# Mutating a minibinder against a Noctuidae protein

The target is the lipid-binding serum glycoprotein N-terminal domain-containing protein from Noctuidae.

Target sequence: MKYVLVFPILCAAIVFGWTPRPRVDDHTEFFTAVIQETIYDLEKVGFSTLRMVNVTQNIDMQMHKWHINGTAVYTNGFLISIQKMDVTAMSQAVSTITSGGVTSHRASVSGTLNLRDAKVGYDVYFTPVNGSPQTFYTGDFTHTLLTLAIGIQKNLTTNEITATMTPGVSGGLMRMVYRPTSNITEVLSREFRPFNNYDGVASWSNTLIPLIVETVKNKIPFPTICFSHC

Starting binder: MSLSITFDKADQASVEAELQKLVAKYKGEGSEDDLKAFVDDLHDLVKALQAIGVDADLEYDLDGEEYVVEIEYEDGDNSYTIVATFKK

Backbone model:
């Protein structure tokens, strides 16, 4: 027998302009716990598994008595450390698809992971146009804020768990500190522009998404979904 | 200048992802200006669906401690209902 309460609850909701609004129970606790466990697992394999995009910059700049003209290549970039992490802007959604009289549901829990004082390192090669030998440096810089928009989804028909990650905004000091220092690195420090829209960390999804999915499958199950009387 | 929202297709995942981006963009300050900007963004999402031939019904309740957004639409033989809830 279908739901027999056609006249009591559902009719009252329709008459008074209320509709059932399904929701994911305890979504903020779930999201926070999953992110904490994911970061714990990431620390075991090391933050250096989070790679930064390569950057190539042409430099043609006069500084003091020096003309620095050549190509700077930034490679082997990776995350060194993060001072603090927190989560904000957590939300949940329940979606319903009806096709051919068959109804299915999908639930999601989303939030923003804030990475504060994230330190990134690069290997840096400078090749002068004048034929002088290539020079090599290591460099690092700190973002005061990097954000990642993370979504965690469950298909309630198949029980499939998926996750998404989209880089967000960045802030902070972008000037790179080089080792060793030289006239070349003084110019590079002023000219370095690593990336504008966080495309530089887009590949982090290759590492983070599997860790999130495994955490939800094996450690912190997706919460129950309330379909009525929430 | 507000950012454009565009859709290649109106599948559940695509619409849900755009809605979640708008929710994340809304900082939860609760000012009238912030709420108006969020509502404008919700209408822009509906307009982006209309641009690919999908008419969506939008409802929202932003008066409580939890904000609720509901989007309903049909695409082909499928009916979709997305209900999102988030805190101020």
């Amino acid at each position: 027998m279908k739901y027999v309460l056609v006249f009591p609850i559902l009719c009252a909701a329709i008459v008074f302009g209320w509709t059932p609004r399904p929701r994911v129970d305890d979504h903020t606790e779930f999201f926070t716990a999953v992110i904490q466990e994911t970061i714990y697992d990431l620390e075991k394999v090391g933050f250096s598994t989070l790679r930064m995009v390569n950057v190539t910059q042409n430099i043609d700049m006069q500084m003091h008595k020096w003309h620095i003209n050549g190509t700077a290549v930034y490679t082997n970039g990776f995350l060194i450390s993060i001072q603090k992490m927190d989560v904000t802007a957590m939300s949940q959604a329940v979606s319903t698809i009806t096709s051919g009289g068959v109804t299915s549901h999908r639930a999601s829990v989303s939030g923003t992971l804030n990475l504060r004082d994230a330190k990134v390192g690069y290997d840096v090669y400078f090749t002068p146009v004048n034929g002088s030998p290539q020079t090599f440096y290591t460099g690092d810089f700190t973002h005061t804020l990097l954000t990642l928009a993370i979504g965690i989804q469950k298909n309630l028909t198949t029980n499939e768990i998926t996750a998404t990650m989209t880089p967000g905004v960045s802030g902070g000091l972008m000037r790179m500190v080089y080792r060793p220092t030289s006239n070349i690195t003084e110019v590079l420090s002023r000219e370095f522009r690593p990336f504008n829209n966080y495309d530089g960390v887009a590949s982090w999804s290759n590492t983070l998404i599997p860790l999130i999915v495994e955490t939800v499958k094996n450690k912190i199950p997706f919460p129950t979904i309330c379909f009525s009387h929430c | 200048m507000s950012l454009s929202i565009t859709f290649d297709k109106a599948d559940q995942a695509s619409v849900e992802a755009e809605l979640q981006k708008l929710v994340a963009k809304y900082k939860g300050e609760g000012s009238e200006d912030d709420l108006k900007a969020f509502v404008d963004d919700l209408h822009d999402l509906v307009k982006a669906l209309q641009a690919i031939g999908v008419d969506a019904d939008l409802e929202y309740d932003l008066d409580g401690e939890e904000y609720v957004v509901e989007i309903e639409y049909e695409d082909g033989d499928n009916s979709y209902t997305i209900v999102a809830t988030f805190k101020k």

All structures and outcomes here are computed, and none is measured by experiment.

## The third strand and its surroundings

Is it worth mutating the binder's threonine 85 to glutamine and phenylalanine 86 to serine?

Result: Probably not; binding is predicted to fall sharply. In the starting design, which remains the parent, Thr85 hydrogen-bonds to target Gln92 and Phe86 rests against target Ser91. The candidate has no reliable placement, and neither mutation can be blamed alone.

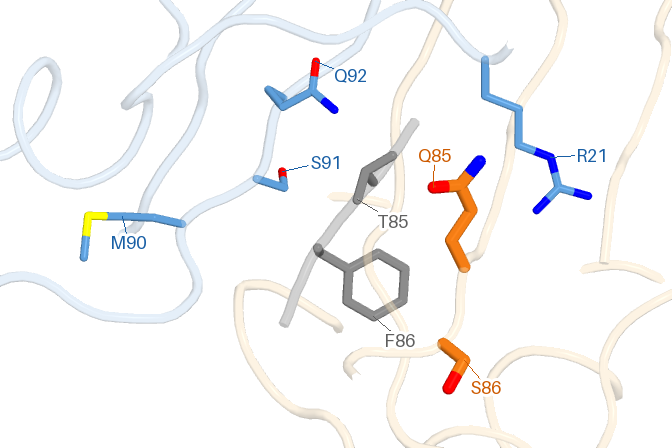
Threonine 85 to glutamine and phenylalanine 86 to serine on the parent's pose, with old side chains gray, new ones orange, and target residues, including Ser91 and Gln92, blue. In every panel, a dashed line is a polar contact in that particular model; the text follows the consensus of the predictions, so the two can differ.

Does the binder hold the target as well after mutating asparagine 78 to aspartate?

Result: No, its predicted hold is far weaker. Asn78 hydrogen-bonds to target Ser99. Aspartate is similar in shape but charged and lacks the amide's hydrogen-bond donor, and either difference could matter.

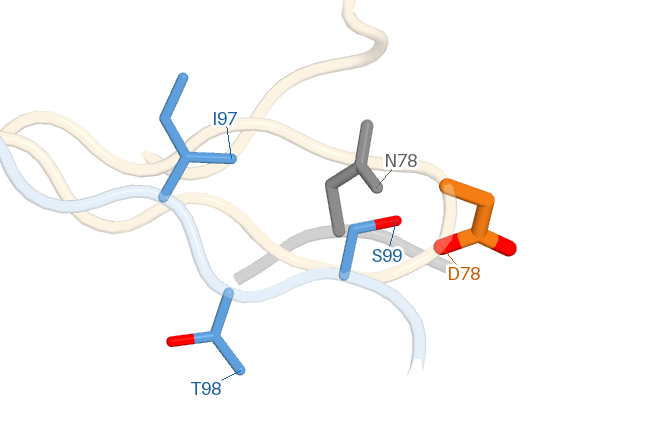
Asparagine 78 to aspartate on the parent's pose, beside target Ile97, Thr98 and Ser99.

How do aspartate 77 to leucine and alanine 84 to serine affect the binder's recognition of the target?

Result: Predicted recognition suffers greatly. The parent's loop residue Asp77 only grazes target Thr98 to Gly100, while Ala84 lies against target Ala93. An exposed leucine or a hydroxyl in that nonpolar contact might be costly.

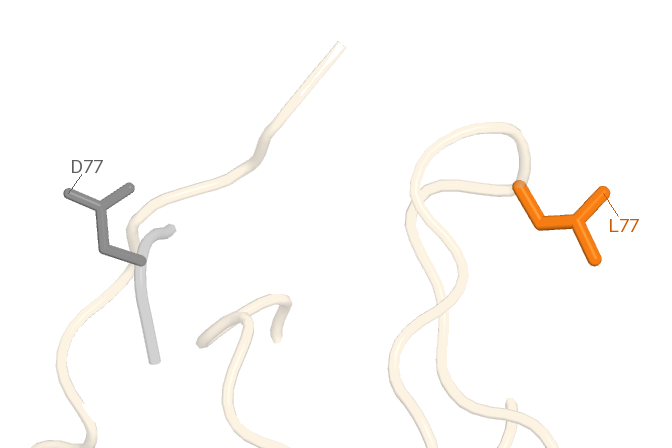
Aspartate 77 to leucine on the parent's pose, with no target residue near enough to draw.

Is complex formation favoured by mutating binder valine 83 to leucine and phenylalanine 86 to glutamine?

Result: It is strongly disfavoured in the prediction. Val83 pairs its backbone with target Val94 and nestles against target Arg21 and Pro22. Leucine generally suits strands less well than valine, and glutamine removes the ring beside target Ser91, so either may contribute.

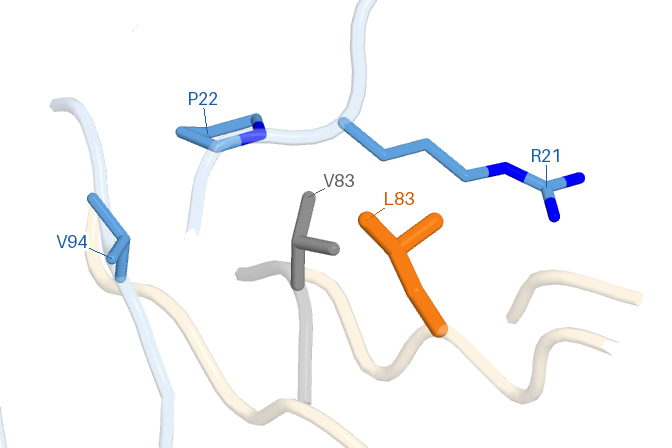
Valine 83 to leucine on the parent's pose, near target Arg21, Pro22 and Val94.

Would glutamine 12 to leucine with threonine 85 to valine be worthwhile for the binder?

Result: Probably not; a large loss of binding is predicted. Gln12, on the first helix, hydrogen-bonds to target Ser95 and leans on target Ile97 and Arg106. Neither new side chain can hydrogen-bond, though their separate effects are unknown.

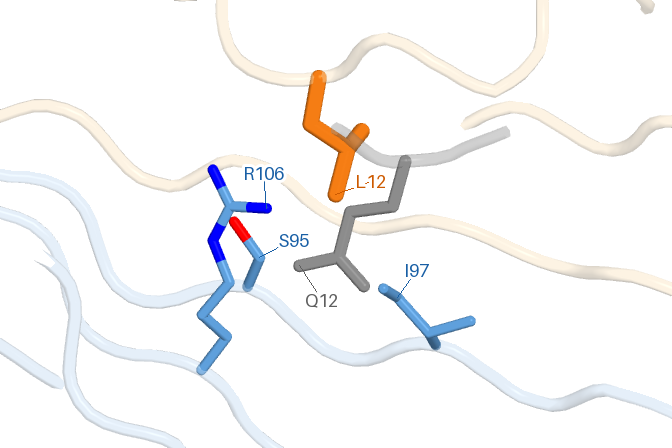
Glutamine 12 to leucine, with target Ser95, Ile97 and Arg106.

Does the binder keep its grip with valine 83 to serine?

Result: No, it is expected to hold on less well. Serine could still pair its backbone with target Val94, but offers less surface to target Arg21 and Pro22. Valine's branched, nonpolar shape seems useful here.

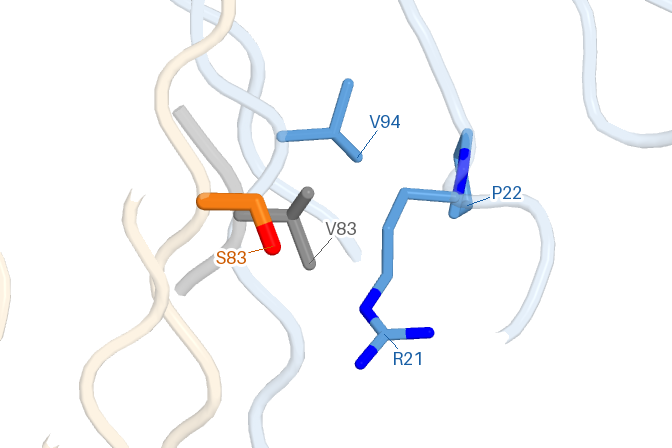
Valine 83 to serine, with target Arg21, Pro22 and Val94.

What happens to recognition on mutating binder aspartate 77 to serine and serine 79 to histidine?

Result: It is predicted to suffer badly. Ser79 pairs with target Thr98 through backbone atoms that histidine also has, and Asp77 hardly reaches the target. These contacts do not explain the loss.

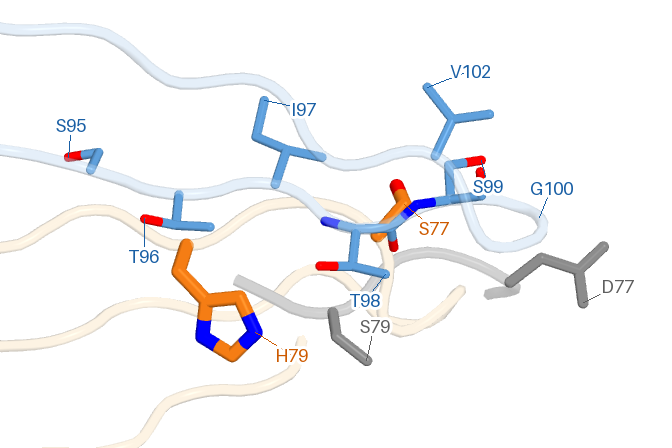
Aspartate 77 to serine and serine 79 to histidine on the parent's pose, along target Ser95 to Gly100.

## The helices, strand edge and loop

Do glutamine 20 to tyrosine and asparagine 78 to glutamine in the binder favour the complex?

Result: No, the modelled complex is heavily disfavoured. Gln20 hydrogen-bonds to target Ser91 and Ser110, and Asn78 to target Ser99. A bulky ring or a longer amide may fit these small hydroxyl partners poorly.

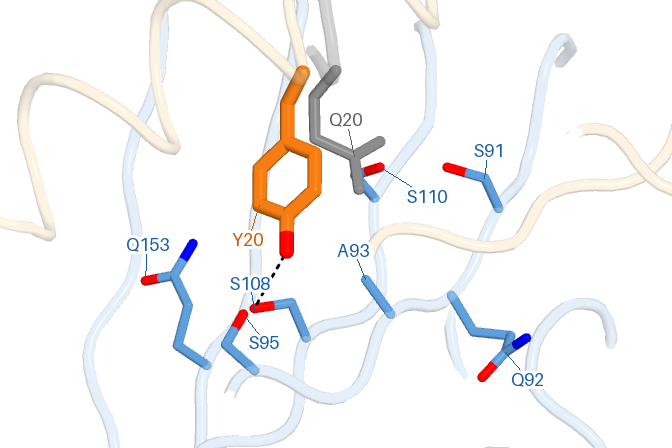
Glutamine 20 to tyrosine, among target residues including Ser91, Ser108 and Ser110.

Is there anything to gain from mutating binder glutamine 20 to leucine and aspartate 61 to leucine?

Result: Probably not; predicted binding drops steeply. Leucine cannot reproduce Gln20's hydrogen bonds to the target serines, and replacing Asp61 removes a negative charge at the fringe of target Arg21. Either loss could be responsible.

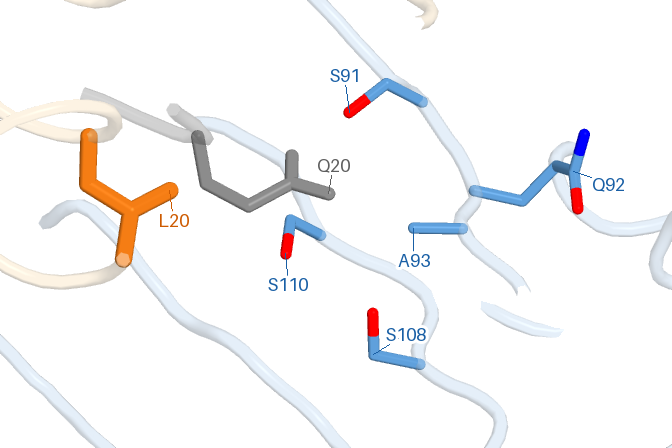
Glutamine 20 to leucine on the parent's pose, facing target Ser91, Ala93 and Ser110.

Does a binder carrying valine 23 to lysine hold on as well as before?

Result: No, a much weaker hold is predicted. Val23 only brushes target Ser91, so little direct contact is at stake. A long, charged side chain may be hard to accommodate there.

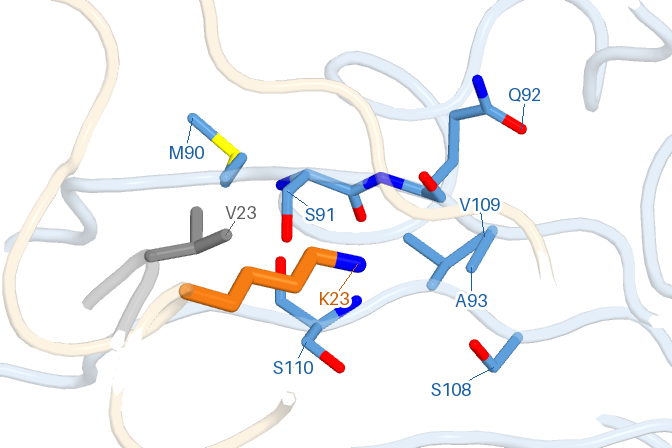
Valine 23 to lysine on the parent's pose, near target Met90, Ser91 and Ser110.

How does recognition respond to serine 79 to aspartate in the binder?

Result: It deteriorates severely in the prediction. Aspartate is a poor strand former and might disturb the backbone pairing with target Thr98, but the candidate's placement is too uncertain to confirm this.

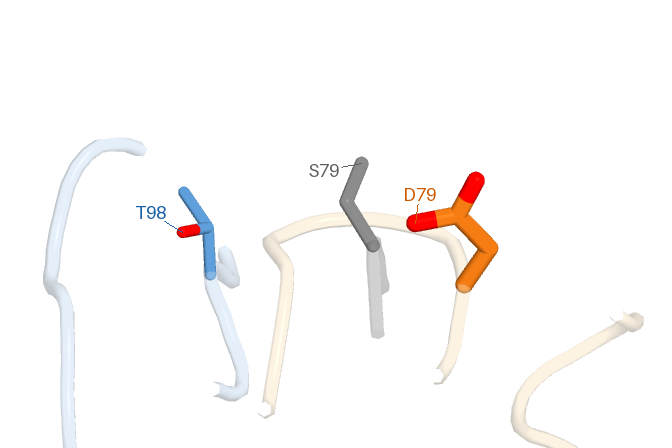
Serine 79 to aspartate on the parent's pose, opposite target Thr98.

Is complex formation helped or hindered by mutating binder glutamine 50 to asparagine and threonine 85 to valine?

Result: It is predicted to be greatly hindered. Gln50, on the second helix, makes no lasting target contact. Valine removes Thr85's hydroxyl beside target Gln92, but asparagine could also weaken the helix, so the cause stays open.

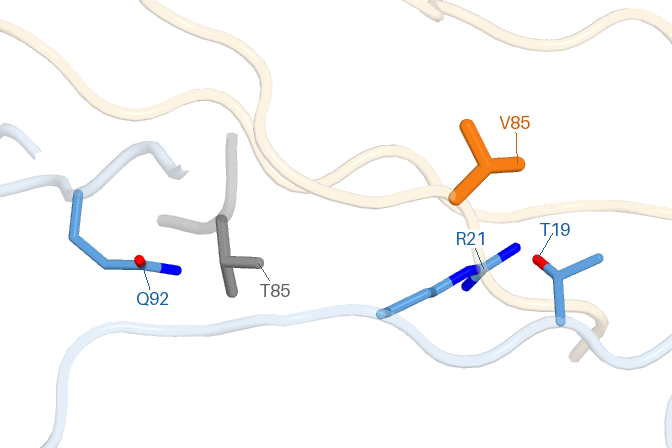
Threonine 85 to valine on the parent's pose, with target Thr19, Arg21 and Gln92.

Is lysine 27 to alanine worth making in the binder?

Result: Probably, yes. A gain in binding is predicted. Lys27, in a loop, has no steady partner on the target, whereas Ala27 settles against target Ala89. A methyl group plausibly suits that small nonpolar neighbour better than a flexible, charged chain. Although binder Ala84 loosens its contact with target Ala93, this candidate becomes the parent.

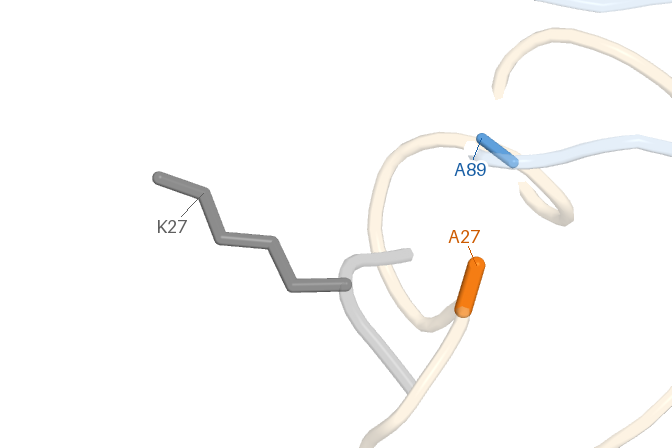
Lysine 27 to alanine, with target Ala89.

## The second and third strands

Does this parent hold the target as well after mutating alanine 84 to leucine and threonine 85 to isoleucine?

Result: Yes, and its predicted hold is far better. Ile85 gives up threonine's side-chain hydrogen bond but keeps the backbone pairing and close contact with target Gln92, and also reaches target Arg23. The carbon stems of glutamine and arginine can offer a nonpolar surface, which may suit isoleucine. Leu84, like the alanine before it, only skims the target.

The binder also shifts, adding a hydrogen bond from its Gln12 to target Arg106 and bringing its Val23 against target Ala89. The gain cannot be assigned to either mutation alone, and both join Ala27 in the new parent.

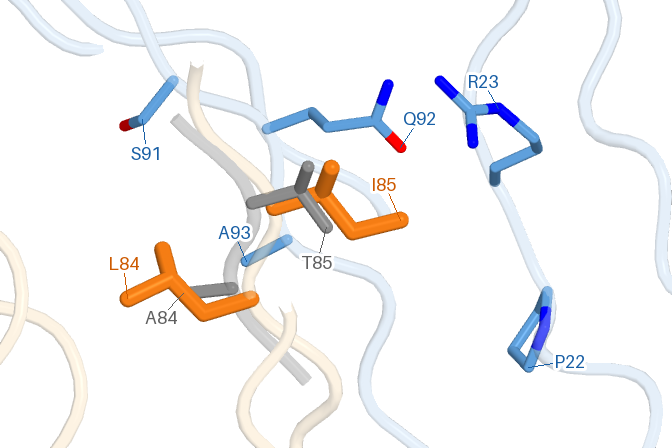
Alanine 84 to leucine and threonine 85 to isoleucine, near target Arg23, Gln92 and Ala93.

What does valine 68 to tyrosine do to the binder's recognition of the target?

Result: Predicted recognition looks essentially the same. Val68 has no persistent target contact in this parent, while Tyr68 lies against target Arg21. As the pose shifts, that arginine gains a salt bridge with binder Asp61 but loses those with binder Glu59 and Glu70, along with its contact with binder Val83. Binder Glu16 adds a hydrogen bond to target Ser95. The exchanges appear to cancel, and the parent is kept.

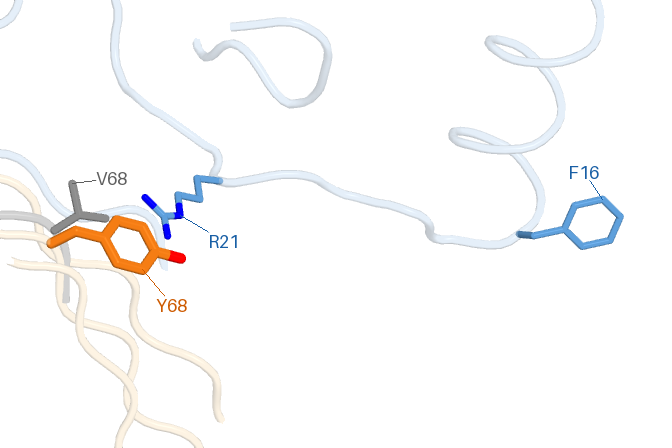
Valine 68 to tyrosine, with target Phe16 and Arg21.

Is the complex favoured or disfavoured by mutating binder asparagine 78 to leucine?

Result: Strongly disfavoured, by prediction. Leu78 still touches target Ser99 but cannot hydrogen-bond through its side chain. The binder moves, and its Gln12 loses the hydrogen bond to target Arg106. Together with the aspartate candidate, this suggests that the site prefers asparagine's neutral amide, and Asn78 stays.

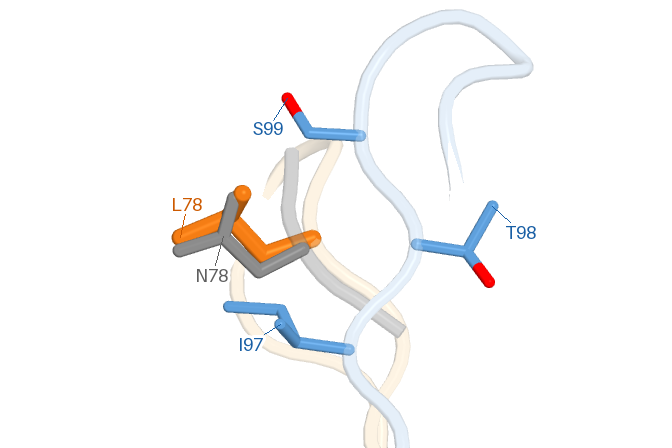
Asparagine 78 to leucine, with target Ile97, Thr98 and Ser99.

## The whole interface

The best design carries lysine 27 to alanine, alanine 84 to leucine and threonine 85 to isoleucine. Its interface is modelled with confidence, and it is predicted to bind far better than the start.

Final binder: MSLSITFDKADQASVEAELQKLVAKYAGEGSEDDLKAFVDDLHDLVKALQAIGVDADLEYDLDGEEYVVEIEYEDGDNSYTIVLIFKK

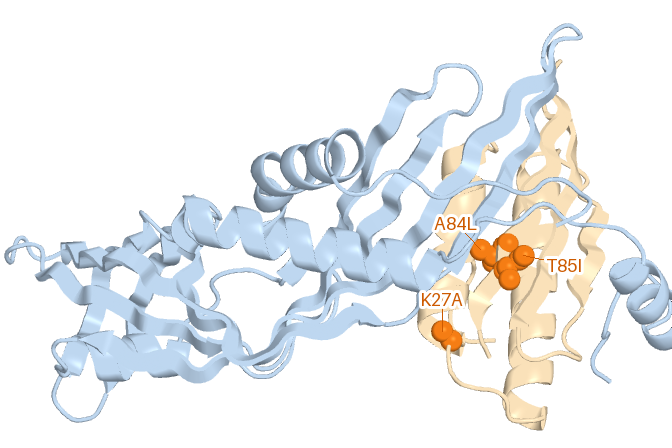
The final complex, with the target pale blue, the binder pale orange and the mutated side chains as orange spheres.

The predictions favour a binder strand whose positions 79, 81, 83 and 85 pair backbones with target Thr98, Thr96, Val94 and Gln92. Along it, they favour asparagine at 78, serine over aspartate at 79, valine over serine at 83, and the nonpolar pair Leu84 and Ile85. The binder's aromatic Tyr80 and Phe86 cover target Ile97 and Ser91.

Elsewhere, the favoured binder keeps polar Gln12, Glu16 and Gln20 facing the target's serines and Arg106, and small, nonpolar Val23 and Ala27 beside target Ala89. Its Glu59 and Glu70 form salt bridges with target Arg21, and its Glu66 with target Arg23.

The clearest things to avoid in the binder, each predicted from a single mutation, are lysine at 23 or 27, aspartate or leucine at 78, aspartate at 79 and serine at 83.